The starting design was a 63-residue minibinder, two helices joined by a loop, modelled against a DUF1566 domain-containing protein from an Actinomycetota bacterium.

Target sequence: MRILRWALLGAVAVLVSCGGGSSPTSNEAGEKAAYKVGDTGPGGGVIFYVNEAGFGNSDTEKTSIGSLCPTETCRYLEMALSDLPGQHPWEEAMAVAEAFSTPSATDWVLPSRDALNVMCKYAFGDTVNDVCNNDGAGSLSLKDKGFSPSNYWSSSHYFEDVAWTQDFLDGVQDGSRKVPEEAYYVRPVRAF

Starting binder: DKERILIYLQFAQRKLERVEERKRKANAGGPDGSPSPFSADFEDRIREIRAEIRELREELDEQ

The predicted pose of the binder on its target:
């Protein structure tokens, strides 16, 4: 009746190394040894970029993915599960992204231009283009991931009063002046 | 300066094209060929962008 279940419990005892529910050197949050694109991340969002060689904030390109890393040794980008409510002028977009938090993470930011492009490619399932493009392939994936077919803000500047945007209608990157009349969507990200 | 205003004009003109394309897709994609529920927002937005372009052209002429 209970024989095979009990025998397997003996073998699983190491898996329950959760005597304190955690590994001695790792956190207790169910940390994986490695994440894949599409996985639930440690911040409760979705992993949309992996670079196993690493990236960091010593990258001098301000539009780069590396500019988002709080250290020199990030490997992942994670996005929030949904857009923040409403559309925001750029100054507010920066502020609301940085105020966003989940139970497990508080280091969310507005994506850089290049991170926004990777997010757009993830949203469309675009694995072939340098700049995100939905040439008929990715429209259903957009809805399933909770994106609007509209403009999203990046934290990256074209001029000090113009920030980069990307239109999730078709992936077109553009610039928009940082004036109150220009309000767009925000999807916070974090690098780790 | 004049080069910056020309770049702002490029961005504004591209923005207008994007909104007009989005409007065309919304009108064509309706279940019965009817406009999407956000049809009125496109017209307001187009008017705003055209006003921006006009103001930038006036600034350019003053340079």
């Amino acid at each position: 009746m209970r024989i095979l279940r009990w025998a397997l419990l003996g073998a699983v005892a190491v898996l329950v190394s959760c005597g304190g529910g955690s590994s001695p050197t790792s956190n207790e949050a169910g940390e994986k040894a490695a994440y894949k694109v599409g996985d639930t991340g440690p911040g409760g969002g979705v992993i949309f970029y992996v670079n196993e060689a690493g990236f960091g904030n010593s990258d001098t390109e301000k539009t780069s993915i590396g500019s988002l890393c709080p250290t020199e040794t990030c490997r992942y980008l994670e996005m929030a599960l949904s857009d923040l409510p409403g559309q925001h002028p750029w100054e507010e977009a920066m502020a609301v992204a940085e105020a966003f938090s989940t139970p497990s993470a508080t280091d969310w930011v507005l994506p850089s231009r290049d991170a926004l492009n990777v997010m757009c490619k993830y949203a469309f399932g675009d694995t072939v283009n340098d700049v995100c493009n939905n040439d008929g392939a990715g429209s259903l994936s957009l809805k399933d991931k909770g994106f609007s077919p509209s403009n999203y803000w990046s934290s990256s500047h074209y001029f000090e009063d113009v920030a980069w945007t990307q239109d999730f209608l078709d992936g077109v990157q553009d610039g928009s002046r940082k004036v109150p009349e220009e309000a767009y969507y925000v999807r916070p990200v974090r690098a780790f | 300066d004049k080069e910056r205003i020309l770049i702002y004009l490029q961005f504004a003109q591209r923005k207008l094209e994007r909104v007009e394309e989005r409007k065309r897709k919304a009108n064509a994609g309706g279940p019965d060929g009817s406009p999407s529920p956000f049809s009125a927002d496109f017209e307001d937005r187009i008017r705003e962008i055209r006003a921006e372009i006009r103001e930038l052209r006036e600034e350019l002429d003053e340079q």

The first helix made most of the contacts. Its Ile7, Tyr8 and Phe11 covered a patch formed by the target's Tyr158, Phe159 and Val162, while Arg4, Arg14, Lys15, Arg18 and Arg22 formed salt bridges with acidic target residues. From the second helix, Arg45 and Glu52 paired with the target's Glu182 and Arg177, respectively.

Every structure and outcome here was predicted by computer, and none was measured. Each variant was built from the incumbent, the best design so far, and compared with it. Mutations always refer to the binder.

## Variant 1: Positions 7, 11 and 38

Ile7Phe+Phe11Leu+Phe38Thr changed two interface residues and a loop residue with no lasting target contact. Ile7 had rested on the target's Phe159, and Phe11 on its Tyr158, Val162, Asp174 and Gly175.

The combination was computed to be favorable and became the incumbent. Phe7 reached both target aromatics, Leu11 kept Val162 and Gly175, and Thr38 stayed clear. The binder's Arg22 also gained contacts. Moving the ring to position 7 may have suited the aromatic patch, though no mutation was tested alone.

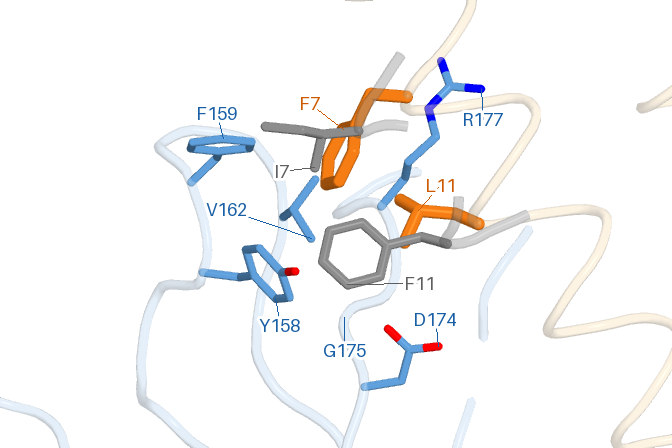
Ile7Phe and Phe11Leu near the target's Tyr158, Phe159 and Val162, with old side chains gray, new ones orange and target residues blue. Dashes in these pictures mark polar contacts in a single prediction; the discussion ignores those that don't recur across predictions.

## Variant 2: Position 22

Arg22Tyr replaced an arginine that paired with the target's Asp167, hydrogen-bonded to its Pro149 backbone and lay against its Ser150.

This was computed to be strongly unfavorable, and no reliable binding pose emerged. Tyrosine cannot form a salt bridge, and in this background it apparently offered nothing in exchange.

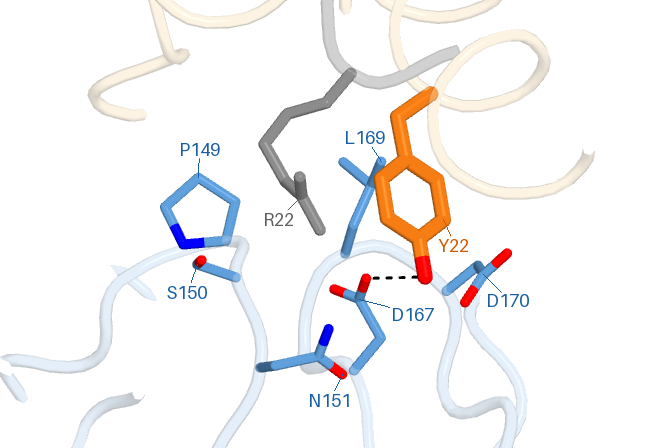
Arg22Tyr beside the target's Pro149, Ser150 and Asp167.

## Variant 3: Positions 14, 15, 21 and 22

Arg14Lys+Lys15Arg+Glu21Leu+Arg22Val altered three salt bridges, from Arg14, Lys15 and Arg22 to the target's Asp174, Glu182 and Asp167, respectively. Glu21 had only grazed the target's Leu169.

The set was computed to be very unfavorable, leaving the binder's placement uncertain. The lysine and arginine swaps preserved charge, so losing Arg22 was a plausible cause, although altered reach could also have mattered.

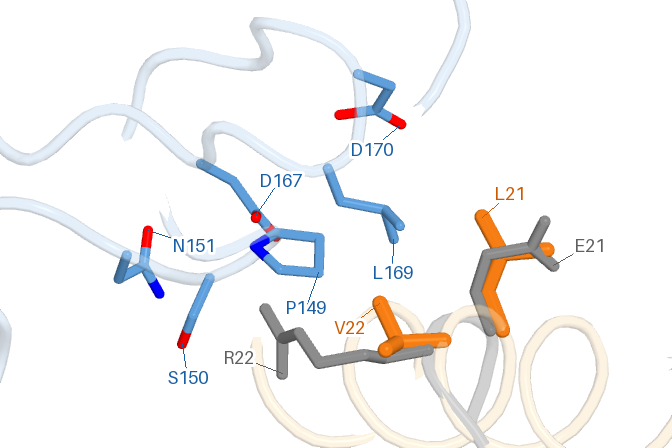
Arg22Val and Glu21Leu near the target's Asp167 and Leu169, overlaid on the incumbent's pose.

## Variant 4: Position 34

Ser34Pro changed a loop residue that had no persistent contact with the target.

It was computed to be markedly unfavorable. Pro34 made no lasting contact either, but the binder's Arg22 left the target's Pro149 and Ser150, and Arg45 lost its salt bridge to the target's Glu182. Proline restricts the backbone, so a reshaped loop may have disturbed both helices.

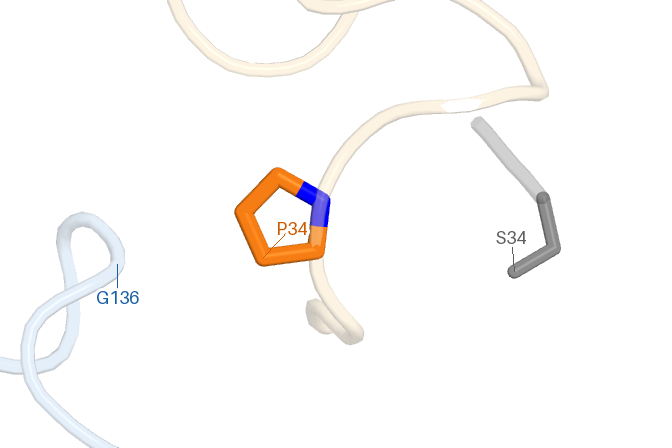
Ser34Pro near the target's Gly136, with the old binder overlaid on the new pose.

## Variant 5: Positions 36, 37 and 45

Ser36Gly+Pro37Ile+Arg45Ser changed two loop residues without stable target contacts, along with the arginine paired to the target's Glu182.

Together they were computed to be unfavorable. None of the new residues engaged the target, and the binder's Arg22 again lost its hold on the target's Pro149 and Ser150. The missing charge or a looser loop could have been responsible.

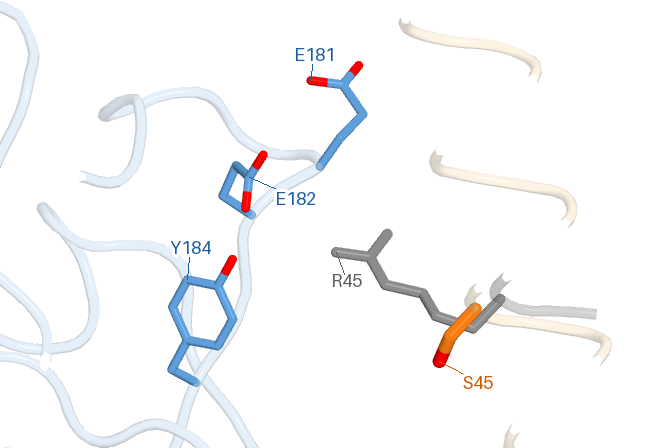
Arg45Ser beside the target's Glu181, Glu182 and Tyr184.

## Variant 6: Positions 11, 14, 18 and 45

In Leu11Val+Arg14Gln+Arg18Ile+Arg45Lys, Leu11 had covered the target's Val162 and Gly175. Arg14 had paired with its Asp174, Arg45 with its Glu182, and Arg18 with both Asp167 and Asp170 while lying on Val172.

The result was computed to be strongly unfavorable, with no dependable pose. Removing two positive charges opposite a cluster of aspartates probably outweighed any packing that isoleucine could offer.

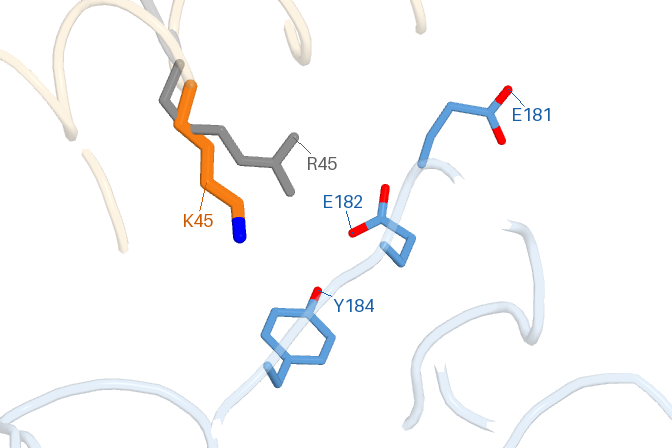
Arg45Lys near the target's Glu182, overlaid on the incumbent's pose.

## Variant 7: Positions 21, 22, 45 and 54

Glu21Gly+Arg22Leu+Arg45Ser+Arg54Glu removed the arginines paired with the target's Asp167 and Glu182. Glu21 had brushed the target's Leu169, and Arg54 had no regular partner.

This variant was computed to be highly unfavorable and could not be placed with confidence. Besides losing salt bridges, it became more negative against an acidic surface, and glycine may have weakened the first helix.

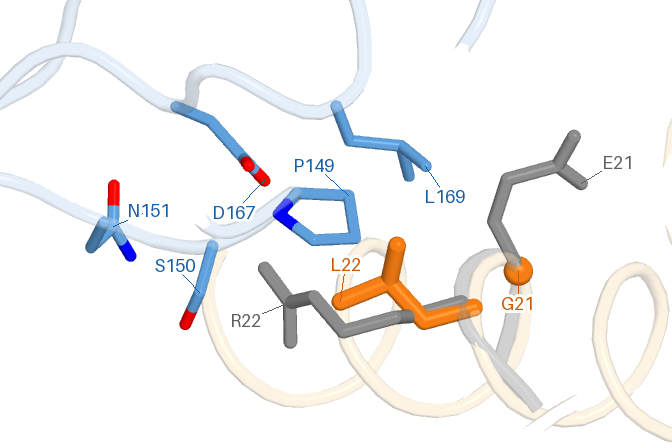
Arg22Leu and Glu21Gly near the target's Asp167 and Leu169, overlaid on the incumbent's pose.

## Variant 8: Positions 7, 18, 21 and 22

Phe7Met+Arg18Thr+Glu21Asp+Arg22His replaced the ring on the target's Tyr158 and Phe159, both arginines at its Asp167, and the glutamate skimming its Leu169.

The change was computed to be sharply unfavorable, and no convincing complex formed. Threonine is short and histidine mostly neutral, so the target's Asp167 and Asp170 were probably left without charged partners.

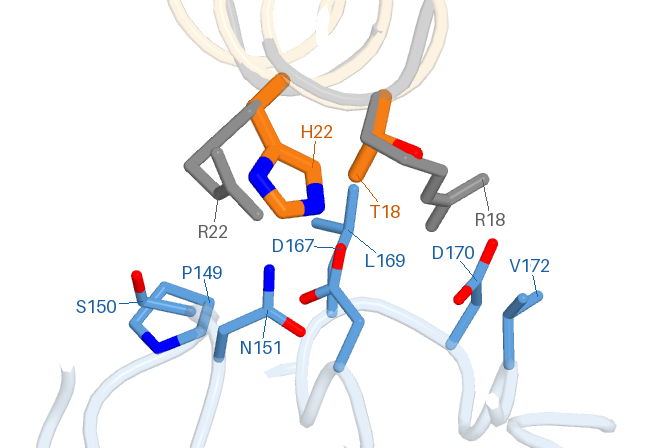
Arg22His and Arg18Thr near the target's Asp167, Asp170 and Val172, overlaid on the incumbent's pose.

## Variant 9: Positions 7, 8 and 21

Phe7Tyr+Tyr8Phe+Glu21Arg moved a hydroxyl between neighboring rings and reversed a charge near the target's Leu169. Phe7 had lain on the target's Tyr158 and Phe159, while Tyr8 had hydrogen-bonded to its Asp161 and leaned on its Arg177.

Modest as they looked, these mutations were computed to be very unfavorable, giving no trustworthy pose. Phenylalanine lacks the hydroxyl that probably bonded to Asp161, but the other mutations could have contributed.

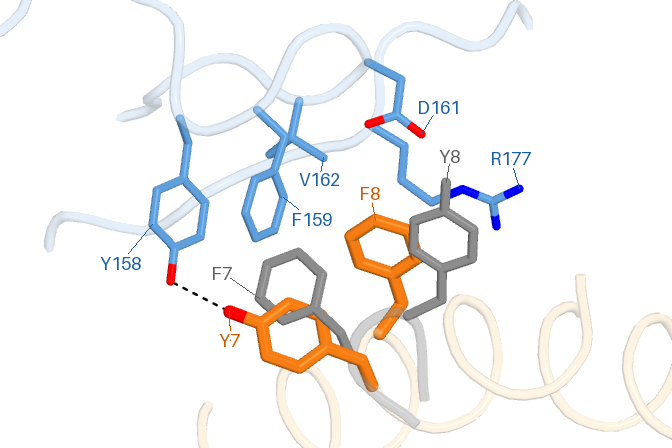
Tyr8Phe and Phe7Tyr among the target's Tyr158, Phe159, Asp161 and Arg177.

## Variant 10: Positions 18, 21 and 45

Arg18Phe+Glu21Arg+Arg45Ile put hydrophobic residues where Arg18 had bridged the target's Asp167 and Asp170 and Arg45 had met its Glu182. Glu21 had been at the edge of the target's Leu169.

The trio was computed to be strongly unfavorable, with the pose unresolved. An arginine at position 21 apparently could not make up for those lost, suggesting that the placement of charge mattered.

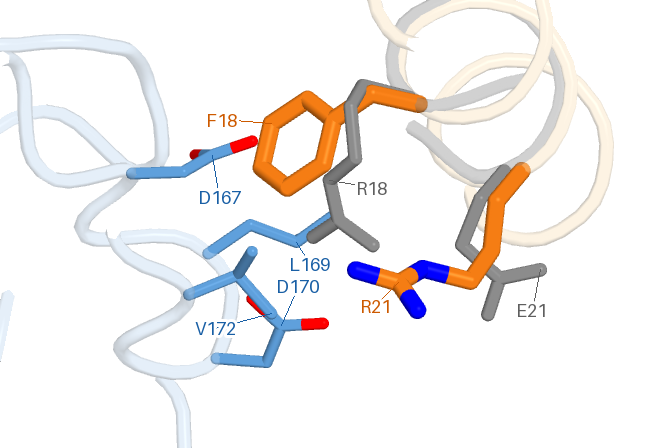
Arg18Phe and Glu21Arg near the target's Asp167, Leu169 and Asp170, overlaid on the incumbent's pose.

## Variant 11: Positions 8, 18 and 52

Tyr8Trp+Arg18Ile+Glu52Trp replaced the partners of the target's Asp161 (Tyr8), Asp167 and Asp170 (Arg18), and Arg177 (Glu52). Glu52 had also sat near the target's like-charged Glu182.

This exchange was computed to be heavily unfavorable and yielded no credible pose. Any relief from repulsion was probably small beside the loss of so many polar pairings.

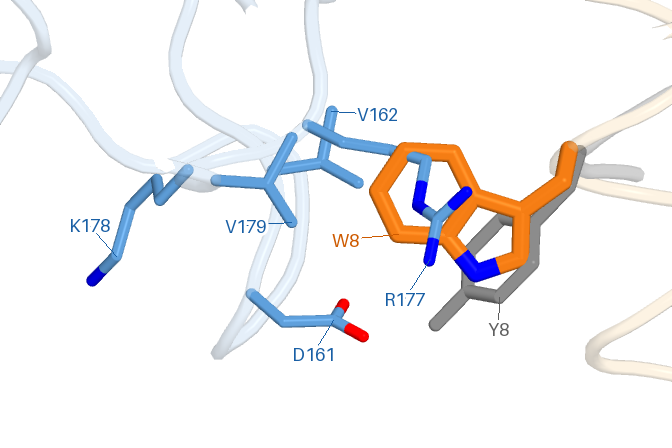
Tyr8Trp near the target's Asp161, Val162 and Arg177, overlaid on the incumbent's pose.

## Variant 12: Position 45

Arg45Leu changed only the arginine that formed a salt bridge with the target's Glu182.

On its own, it was computed to be strongly unfavorable. Leu45 found no lasting contact, which suggested that a long, positive side chain helped hold the second helix. The contacts did not explain why the earlier variant with Arg45Ser and two loop mutations had suffered less.

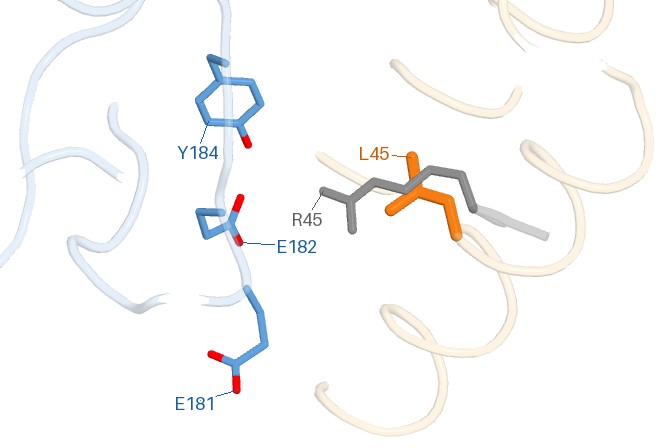
Arg45Leu beside the target's Glu181, Glu182 and Tyr184.

## Variant 13: Positions 8, 18 and 22

Tyr8Trp+Arg18Tyr+Arg22His introduced rings where Tyr8 had bonded to the target's Asp161, Arg18 to its Asp167 and Asp170, and Arg22 to its Asp167 and Pro149.

The variant was computed to be deeply unfavorable and had no well-defined pose. These rings can donate hydrogen bonds, but they probably could not replace arginine's charge at the aspartates.

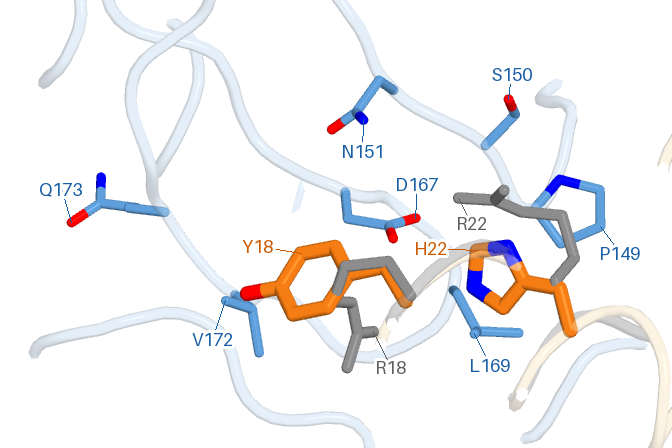
Arg18Tyr and Arg22His near the target's Asp167, Leu169 and Val172, overlaid on the incumbent's pose.

## Variant 14: Positions 22, 36, 45 and 57

Arg22Tyr+Ser36Gly+Arg45Ser+Arg57Glu replaced the arginines at the target's Asp167 and Glu182, plus Ser36 and Arg57, neither of which regularly touched the target.

It was computed to be very unfavorable, again without a reliable pose. Two lost salt bridges and an added negative charge were probably a poor match for this acidic face.

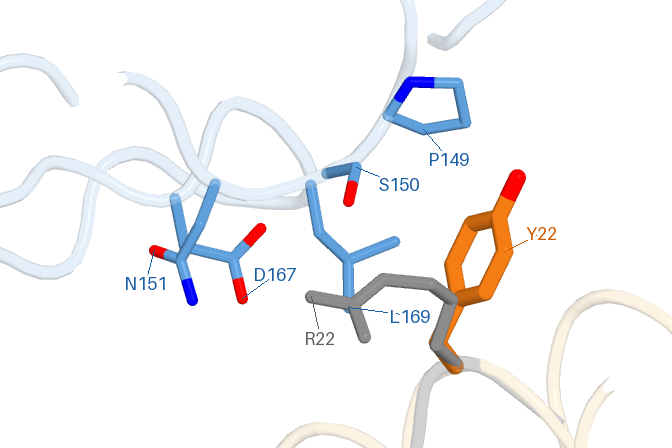
Arg22Tyr near the target's Pro149, Asp167 and Leu169, overlaid on the incumbent's pose.

## Variant 15: Positions 22, 42, 48 and 55

Arg22Tyr+Phe42Leu+Glu48Lys+Glu55Arg replaced the arginine at the target's Pro149, Ser150 and Asp167, along with three second-helix residues that lacked stable target contacts.

This combination was computed to be favorable and became the incumbent. The binder shifted: Tyr22 settled on the target's Leu169, Leu42 just reached that residue, and Arg55 grazed the target's Glu181. Lys48 had no partner. The binder's Lys15 traded the target's Glu182 for hydrogen bonds to Gly175 and Ser176, and Arg45 bonded to the target's Pro149 backbone.

Arg22Tyr had been strongly unfavorable alone, so its value depended on its companions. Extra positive charge and a smaller residue at position 42 may have allowed the new fit, but their effects were not separated.

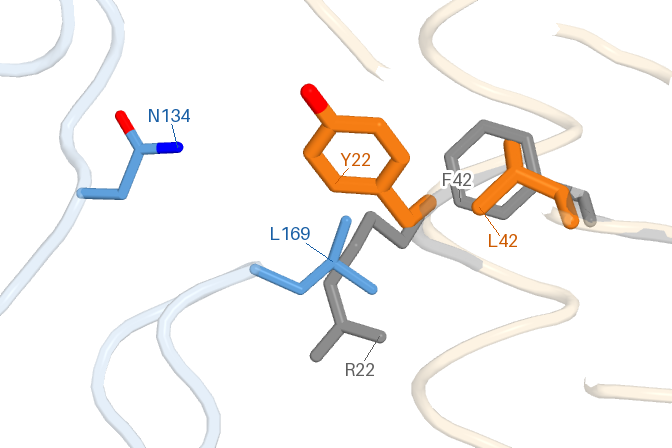
Arg22Tyr and Phe42Leu near the target's Asn134 and Leu169, with the old binder overlaid on the new pose.

## Variant 16: Position 56

Leu56Thr put a smaller, polar residue in place of a leucine that only brushed the target's Arg177.

The mutation was computed to be favorable and was carried forward. Thr56 touched Arg177 just as lightly, so the benefit seemed indirect. The binder's Tyr8 gained packing on the target's Val162, and Lys15 left the target's Gly175 and Ser176 for Glu182 and Tyr184. The binder's Glu52 lost its salt bridge to Arg177. A small adjustment between the helices may have permitted these exchanges.

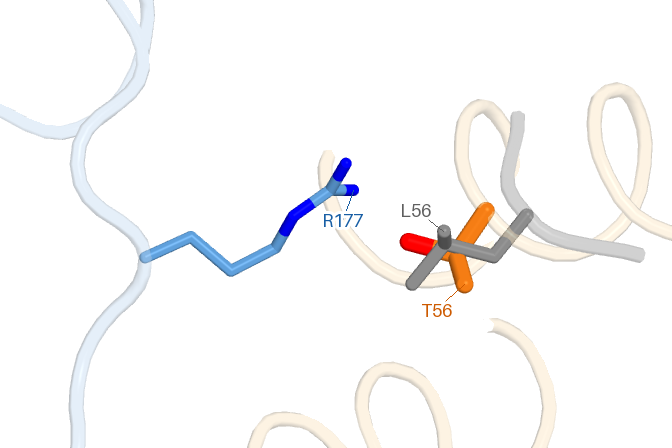
Leu56Thr beside the target's Arg177.

## Variant 17: Position 37

Pro37Phe enlarged a loop residue that had come to rest on the target's Pro149 and Leu169.

Its effect was computed to be about neutral, and the incumbent stayed. Phe37 kept the target's Pro149 but exchanged Leu169 for Leu142, apparently trading one hydrophobic contact for another of similar worth.

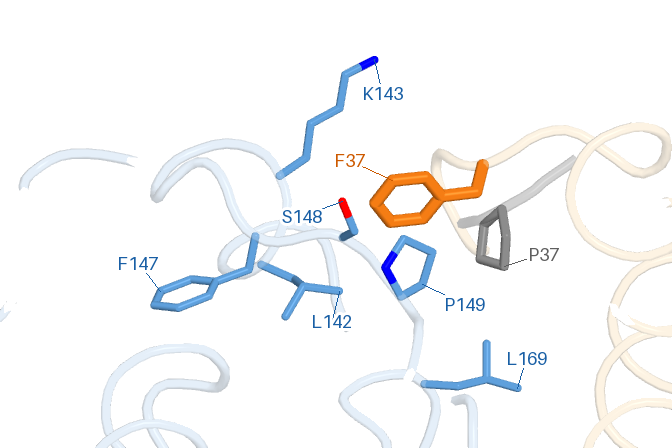
Pro37Phe among the target's Leu142, Pro149 and Leu169.

## The resulting design

The best design was variant 16, carrying Ile7Phe+Phe11Leu+Arg22Tyr+Phe38Thr+Phe42Leu+Glu48Lys+Glu55Arg+Leu56Thr. It was computed to be far more favorable than the start, with a confidently predicted interface.

Final binder: DKERILFYLQLAQRKLERVEEYKRKANAGGPDGSPSPTSADLEDRIRKIRAEIRRTREELDEQ

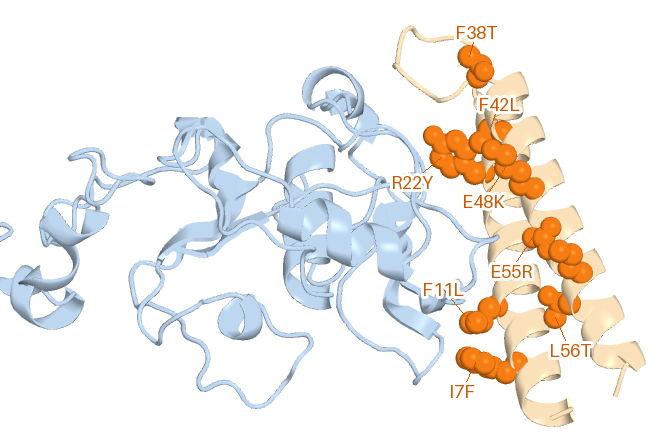
The whole final complex, with the target pale blue, the binder pale orange and side chains that differ from the start shown as orange spheres.

## What this target wants from a binder

The predictions favored hydrophobic packing at two patches. At one, the binder's Phe7 and Leu11 covered the target's Tyr158, Phe159 and Val162, with Tyr8 adding a hydrogen bond to its Asp161. At the other, the binder's Tyr22, Pro37 and Leu42 gathered around the target's Leu169.

They also favored long, positive side chains opposite the target's acidic residues: Arg4 at Asp161, Arg14 at Asp174, Lys15 at Glu182, Arg18 at Asp167 and Asp170, and Arg45, in the final pose, at Asp167. Every replacement of the binder's Tyr8, Arg14, Arg18 or Arg45 was unfavorable, though only Arg45 was changed alone. At the margin, threonine was preferred to leucine at binder position 56.

The predictions argued against proline at binder position 34, against making the binder more negative, and against trading salt bridges for hydrophobic bulk without compensation. Tyrosine at position 22 was favored only together with changes in the second helix.